# Side-chain edits in a minibinder against a Verrucomicrobiota HTH-type transcriptional regulator

An arginine set among leucines on a helix near the C-terminus marked the binding site, offering both a positive charge and a long aliphatic stem. It belonged to the target, an HTH-type transcriptional regulator from Verrucomicrobiota.

Target sequence: MPLCPTRLEMVEVTARLCQMLGMPRSAGQIYGLLYLSPHVLGLDEIAESLGISKASASTGTRQLLAWHAVRQVWKQGDRKDYFEAQTDLAEVLRSNYAGFFRPKLENSQRRVGSLLASLESDRKSGAVEREEYQLCKERLESLARLQNRVQKLLPLAENLL

Starting 84-residue minibinder: SPEEEKKLKKELLLLIAFVIVAGQVAIEYFYLENDDLELQKEAEDKLDDFIDAVKSGDDLKTKVKKAGEKAQAFISFVEDLINQ

Folding the sequences together gives this model.
Amino acid sequence: MPLCPTRLEMVEVTARLCQMLGMPRSAGQIYGLLYLSPHVLGLDEIAESLGISKASASTGTRQLLAWHAVRQVWKQGDRKDYFEAQTDLAEVLRSNYAGFFRPKLENSQRRVGSLLASLESDRKSGAVEREEYQLCKERLESLARLQNRVQKLLPLAENLL
Amino acid sequence: SPEEEKKLKKELLLLIAFVIVAGQVAIEYFYLENDDLELQKEAEDKLDDFIDAVKSGDDLKTKVKKAGEKAQAFISFVEDLINQ
Repeated sequence: MPLCPTRLEMVEVTARLCQMLGMPRSAGQIYGLLYLSPHVLGLDEIAESLGISKASASTGTRQLLAWHAVRQVWKQGDRKDYFEAQTDLAEVLRSNYAGFFRPKLENSQRRVGSLLASLESDRKSGAVEREEYQLCKERLESLARLQNRVQKLLPLAENLL
Repeated sequence: SPEEEKKLKKELLLLIAFVIVAGQVAIEYFYLENDDLELQKEAEDKLDDFIDAVKSGDDLKTKVKKAGEKAQAFISFVEDLINQ
């Protein structure tokens, strides 16, 4: 089944999102493919559509099953395994929140905090010039503010769970 | 009605999930690809607008409508950012 430009873009977006979250790119590609698919797909169809190996498709679908992001569908009279996306993103988020998303955001915040501390050490030792220090500090502090805003959304989501 | 309230809470949770994901995408984009502080400020402002809508004292239906508008603005901003 040929992928239209919109579906190709979805596959790339979900692949990038998974990679950013420390998850396999292939799992993200498979999720994006299934999310907009009008039909359930078997492993061979997934592999062919994405241009990935059947082994990668198998590994990625197993990961998505474990995250409750896809589910297995049976067709009567057919022994192949078919898959469809869980399109209720609230349910996927709820299923994975405490064990996956919260730690990833917290790790990202720690990384930026460590970079700020390192930059301050560089300033004190003279390893960075004043203009470069100010630019780096502004960029890192801007990132920290964005992370803080995203972090504020977590308790709001928890109140709805 | 209890059924309408459940639906609205689920919709609000979905909006928050999309904004969290879009926010993470924007943060990674700014970390790796772009150091434009004006665009980062715009992202902050749009996130604040969304957070304010979710935290408002409005009734749930009004809150979902306002939060939906702010989520769309932020998500569209992030889509434009990564599709340059």

All structures and binding effects described here were computed, not measured.

Initially, binder Asp48 formed a salt bridge with that arginine, Arg149, while binder Leu13, Ile16 and Ile20 covered a nonpolar strip from target Leu153 to Leu161. Each mutant was compared with the parent sequence, the best design up to that point, and its edits were carried forward only where stated.

## 1. Ile16→Leu/Phe50→Trp

Had the binder taken on Ile16→Leu/Phe50→Trp, the predicted result would have been a loss of binding. Ile16 in helix 1 and Phe50 in helix 2 had both rested on target Leu153, with Ile16 also reaching Leu156 and Ala157. The mutant could not be placed reliably, leaving the cause unresolved.

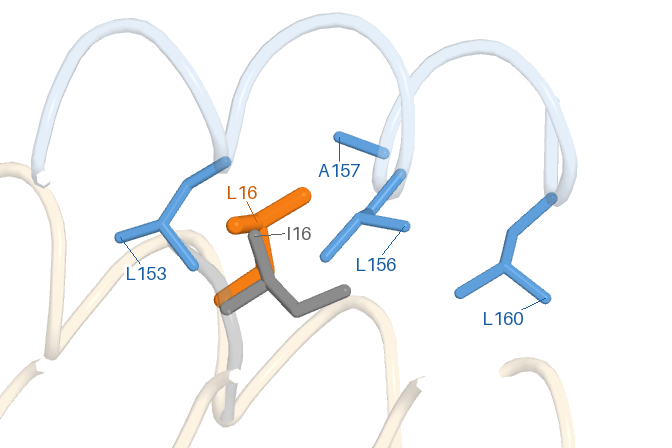
Ile16→Leu overlaid on the parent pose near Leu153, Leu156 and Ala157, with the old side chain gray, the new one orange and target residues blue. Throughout, dashed lines are the polar contacts of just the one model drawn; the text follows the consensus of the predictions, so the two can differ.

## 2. Lys9→Gly/Glu44→Asn

With Lys9→Gly/Glu44→Asn, predicted binding stayed about level. Gly9 gave up most contact with target Leu160. In helix 2, Asn44 exchanged a salt bridge to target Arg145 for hydrogen bonds to Arg149 and the backbone of Ser142 and Leu146, which may have compensated.

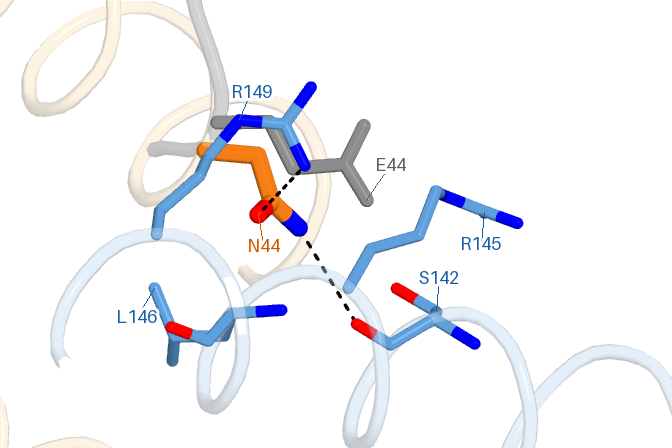
Glu44→Asn beside target Ser142, Arg145, Leu146 and Arg149.

## 3. Lys10→Tyr/Phe30→Leu/Glu44→Leu

The Lys10→Tyr/Phe30→Leu/Glu44→Leu mutant, set against the parent sequence, was a weaker predicted binder. Lys10 and Glu44 had formed salt bridges with target Asp88 and Arg145, and Phe30 had covered target Leu146. Neutral replacements could not preserve those bridges, but without a dependable model of the complex this explanation remained tentative.

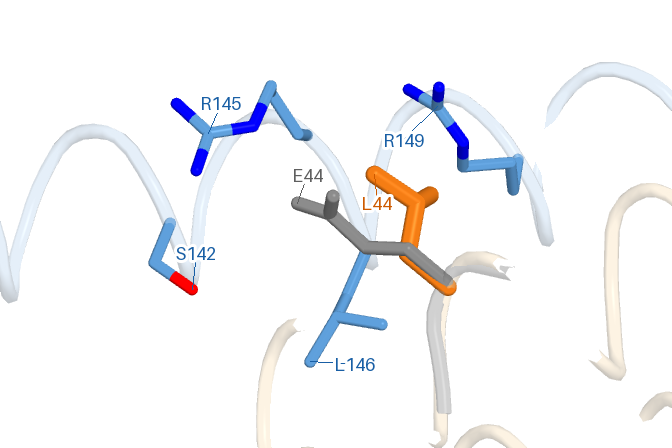
Glu44→Leu overlaid on the parent pose near target Arg145, Leu146 and Arg149.

## 4. Leu14→Gly/Asn83→Tyr

Leu14→Gly/Asn83→Tyr was predicted to render the binder more potent. Near the binder's C-terminus, where Asn83 had lacked a steady partner, Tyr83 lay against target Val13 and hydrogen-bonded to its backbone. This plausibly outweighed the loss of Leu14's contact with target Leu89, although neither edit was tested alone. Both entered the parent sequence.

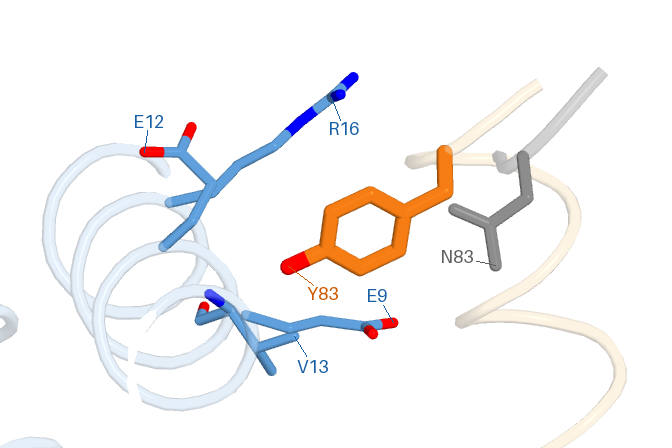
Asn83→Tyr beside target Glu9, Glu12, Val13 and Arg16.

## 5. Ala17→Leu/Phe18→Gly/Asp35→Pro

When the binder took on Ala17→Leu/Phe18→Gly/Asp35→Pro, the result was a large improvement in predicted binding. In helix 1, Ala17 had reached only target Leu93, whereas Leu17 also met Arg94 and Tyr97, apparently filling spare room. Gly18 relinquished target Leu89, and Pro35 in the loop settled against target Arg139. All three edits were kept, their separate contributions unknown.

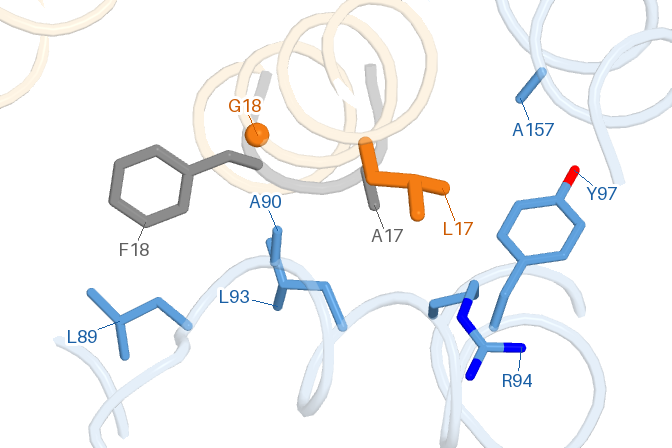
Ala17→Leu/Phe18→Gly beside target Leu89, Leu93, Arg94 and Tyr97.

## 6. Val21→Trp

With Val21→Trp, computed binding went down. Trp21, in helix 1, retained valine's contacts with target Leu93 and Phe101 and added target Leu21. The contacts alone did not explain the decline; the indole may have been too bulky for this nonpolar patch.

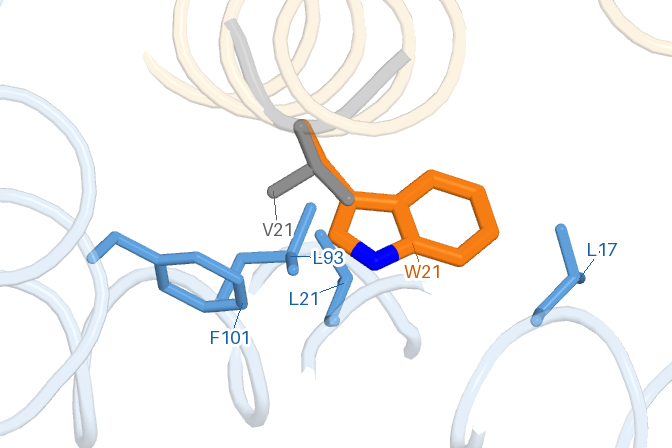
Val21→Trp among target Leu17, Leu21, Leu93 and Phe101.

## 7. Leu13→Glu/Phe50→Trp/Tyr83→Asn

The Leu13→Glu/Phe50→Trp/Tyr83→Asn mutant was modelled as a far weaker binder than the parent sequence. Glu13 gained a salt bridge to target Arg94 but lost Ala157 and brought charge against Leu160 and Leu161, probably at a desolvation cost. Asn83 surrendered most of tyrosine's hold on target Glu9 and Val13, another possible cause, while Trp50 stayed on target Leu153.

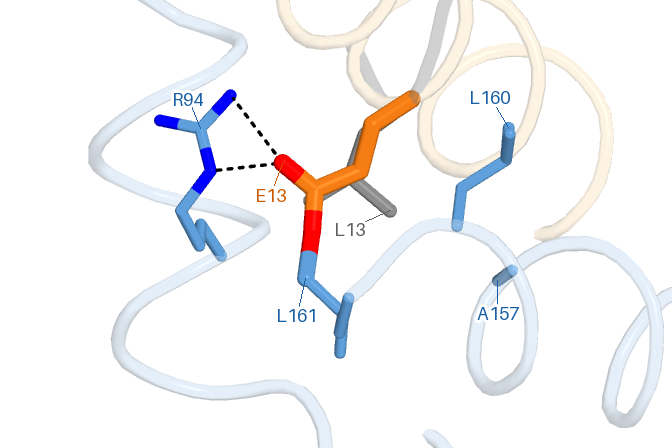
Leu13→Glu beside target Arg94, Ala157, Leu160 and Leu161.

## 8. Leu17→Phe/Glu28→Trp

Leu17→Phe/Glu28→Trp was predicted to leave the binder far less potent. Phe17 kept leucine's partners and added target Ala157, while Trp28, further along helix 1, traded salt bridges with target Lys104 and Arg111 for contact with Met20 and Leu21. Crowding by the larger rings may have compounded the loss of charge pairing.

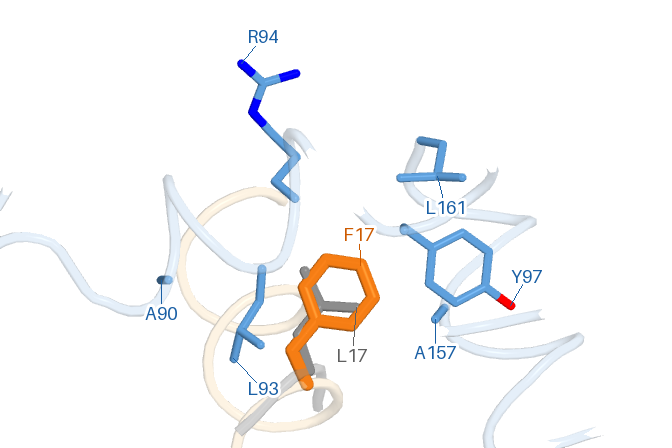
Leu17→Phe among target Leu93, Arg94, Tyr97 and Ala157.

## 9. Leu12→Ser/Leu47→Val/Ile82→Leu

Had the binder adopted Leu12→Ser/Leu47→Val/Ile82→Leu, little change in binding would have been expected. The conservative replacements preserved their contacts, Val47 with target Arg149 and Leu82 with target Arg16 and Leu17. Ser12 only grazed target Leu160, suggesting that Leu12's packing there was dispensable.

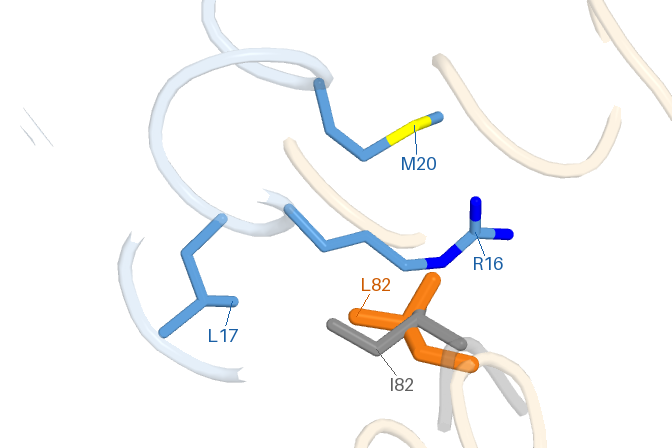
Ile82→Leu beside target Arg16, Leu17 and Met20.

## 10. Val19→Ala/Ile27→Ala/Glu28→Ile

With Val19→Ala/Ile27→Ala/Glu28→Ile, modelled binding held roughly steady. The alanines largely withdrew from target Leu153, Leu146 and Gln147. Ile28 lost the salt bridges to target Lys104 and Arg111 but leaned on Met20 and Leu21, so new nonpolar contact may have offset the losses.

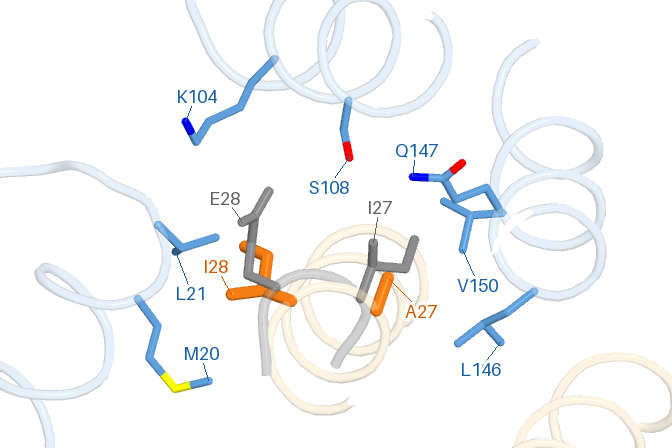
Ile27→Ala/Glu28→Ile with target Met20, Leu21, Lys104, Leu146 and Gln147.

## 11. Glu79→Ile

The Glu79→Ile mutant, set against the parent sequence, was a stronger predicted binder. Glu79 in helix 3 had made no lasting contact, whereas isoleucine reached target Val13, probably shielding that nonpolar side chain from water. The edit was carried forward.

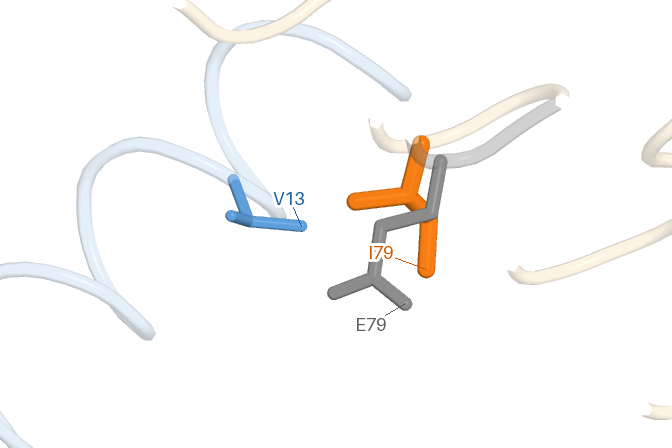
Glu79→Ile beside target Val13.

## 12. Tyr31→Leu/Ile82→Phe

Tyr31→Leu/Ile82→Phe was predicted to leave the binder about equally potent. Late in helix 1, Leu31 kept target Leu143 but lost Arg111 and Leu115. In helix 3, Phe82 still covered target Arg16, Leu17 and Met20, without the backbone hydrogen bond to Arg16. The contacts did not reveal why these losses were tolerated.

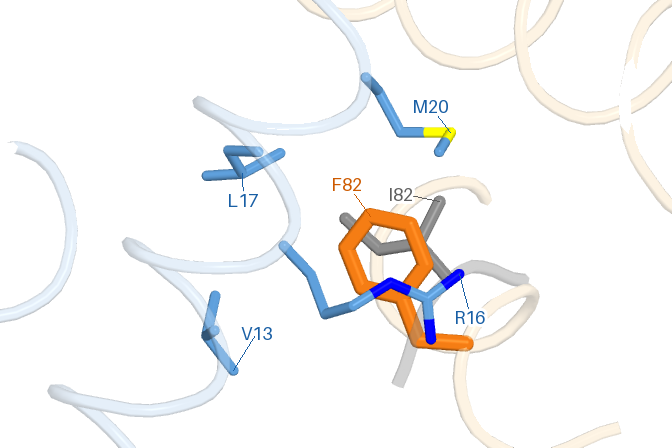
Ile82→Phe beside target Val13, Arg16, Leu17 and Met20.

## 13. Leu13→Asp/Pro35→Met/Tyr83→Ser

Had the binder acquired Leu13→Asp/Pro35→Met/Tyr83→Ser, the computed result would have been weaker binding. Asp13 replaced packing against target Arg94, Ala157, Leu160 and Leu161 with a hydrogen bond to Asn159. Ser83 scarcely reached target Val13, while Met35 maintained contact with target Arg139. As in mutant 7, positions 13 and 83 changed together, so either could have been responsible.

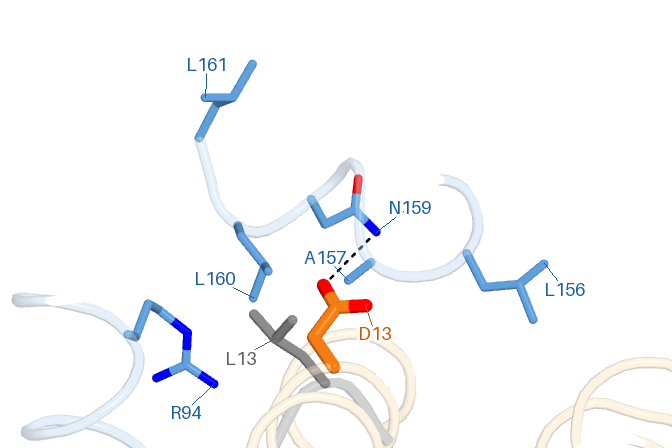
Leu13→Asp near target Arg94, Asn159, Leu160 and Leu161.

## 14. Glu28→Asp/Asp48→Tyr

With Glu28→Asp/Asp48→Tyr, predicted binding fell. The shorter Asp28 still paired with target Lys104 but no longer reached Arg111 or Met20, and Tyr48 in helix 2 touched target Arg149 without a salt bridge. Unlike Ile28 earlier, neither added a nonpolar partner, which may explain the different outcome.

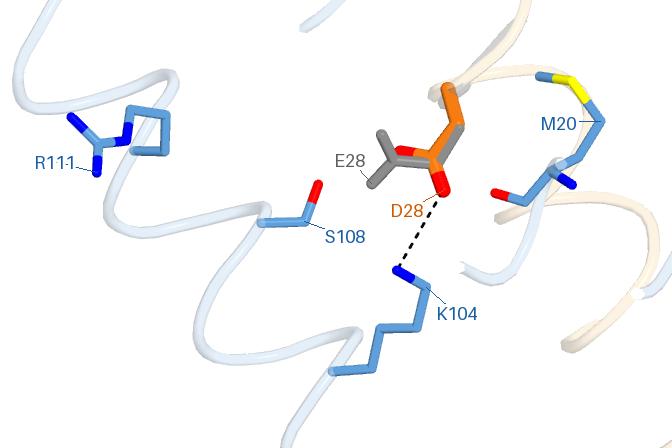
Glu28→Asp near target Met20, Lys104, Ser108 and Arg111.

## 15. Gly23→Tyr/Gln24→Val/Tyr29→Phe

The Gly23→Tyr/Gln24→Val/Tyr29→Phe mutant was a much weaker predicted binder than the parent sequence. Tyr23 pressed against target Leu105, Leu146, Gln147 and Val150, where glycine had only brushed Val150. Val24 lost the hydrogen bond to target Ser108, and position 29 remained peripheral. Binder Ile16, Val19 and Ile20 all shed contacts, suggesting that the new ring wedged helix 1 away.

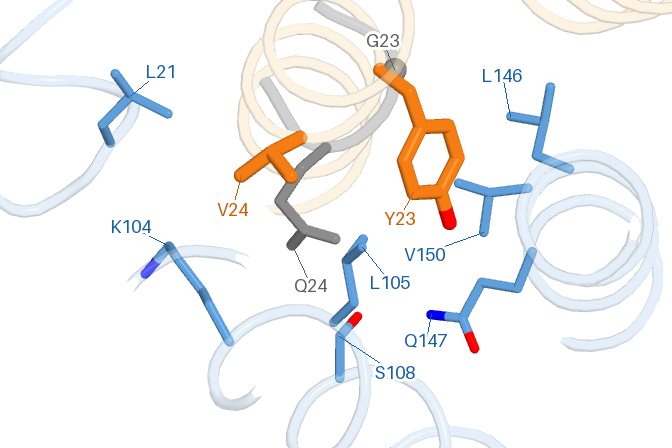
Gly23→Tyr/Gln24→Val among target Leu105, Ser108, Gln147 and Val150.

## 16. Glu33→Leu/Phe50→Ile

Glu33→Leu/Phe50→Ile left the binder's expected potency much the same. At the end of helix 1, Leu33 swapped a salt bridge with target Arg16 for packing against Met20, possibly an even trade. Ile50 receded from target Leu153 without evident cost.

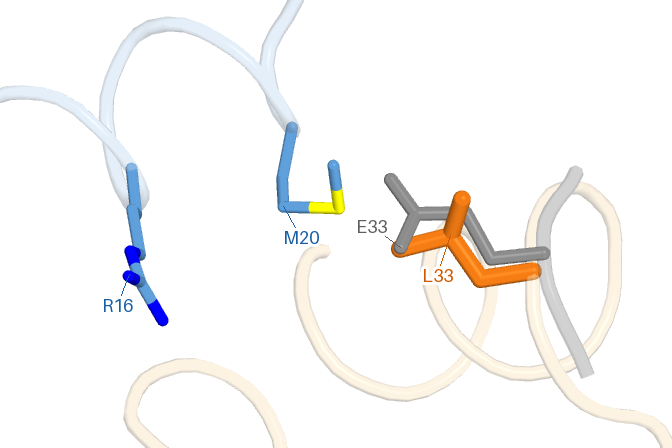
Glu33→Leu beside target Arg16 and Met20.

## 17. Gln24→Phe/Tyr31→Phe/Ile51→Leu

Had the binder taken on Gln24→Phe/Tyr31→Phe/Ile51→Leu, a loss of binding would have been expected. Phe24 added contact with target Leu21 but could not hydrogen-bond to Ser108. Phe31 exchanged target Arg111 and Leu115 for Leu146, and Leu51 kept isoleucine's partners. Because mutant 12 had tolerated the same losses at position 31, position 24 seemed the likelier cause.

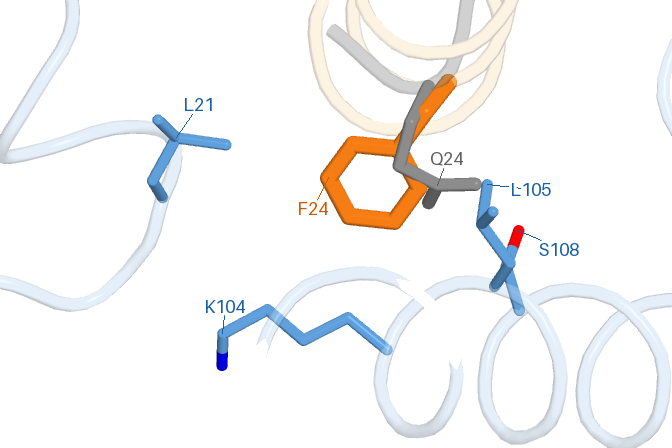
Gln24→Phe among target Leu21, Lys104, Leu105 and Ser108.

## 18. Glu44→Gln

With Glu44→Gln, computed binding essentially stayed put. Salt bridges to target Arg145 and Arg149 gave way to hydrogen bonding with Ser142, while packing against Leu146 and Arg149 persisted. As in mutant 2, a neutral amide appeared to serve as well as the acid.

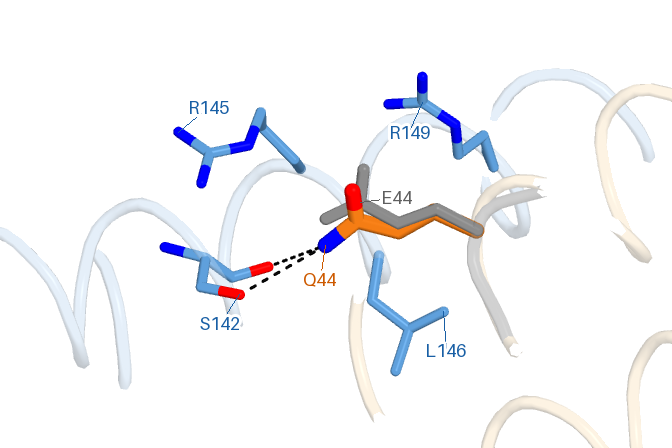
Glu44→Gln beside target Ser142, Arg145, Leu146 and Arg149.

## The final design and the target's preferences

The best design was mutant 11, carrying Leu14→Gly/Ala17→Leu/Phe18→Gly/Asp35→Pro/Glu79→Ile/Asn83→Tyr. It was predicted to bind far better than the start, through a confidently modelled interface.

Final sequence: SPEEEKKLKKELLGLILGVIVAGQVAIEYFYLENPDLELQKEAEDKLDDFIDAVKSGDDLKTKVKKAGEKAQAFISFVIDLIYQ

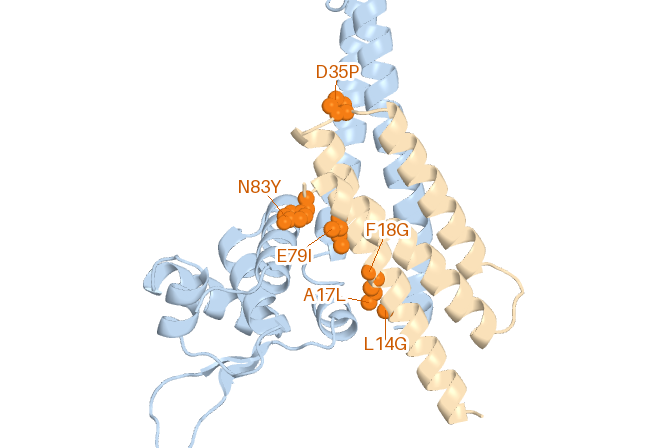
The final complex, with the target pale blue, the binder pale orange and side chains differing from the start as orange spheres.

The predictions favored medium-sized aliphatic side chains along binder helix 1: Leu13, Ile16 and Ile20 against the target's C-terminal leucines, and Leu17 and Val21 around target Leu93. They also favored covering target Val13 with Ile79 and probably Tyr83. Gly14, Gly18 and Pro35 accompanied gains but were never tested alone.

Among polar contacts, the predictions appeared to favor binder Gln24 at target Ser108 and binder Asp48 at target Arg149. Position 28 accepted either a glutamate reaching target Lys104 and Arg111 or an isoleucine against target Met20, and position 44 accepted an acid or an amide.

The clearest thing to avoid was tryptophan at binder position 21. On the less direct evidence of combined edits, the predictions also disfavored acids at 13, small polar residues at 83, and aromatic rings at 17, 23, 24 and 28, even where those rings touched more of the target.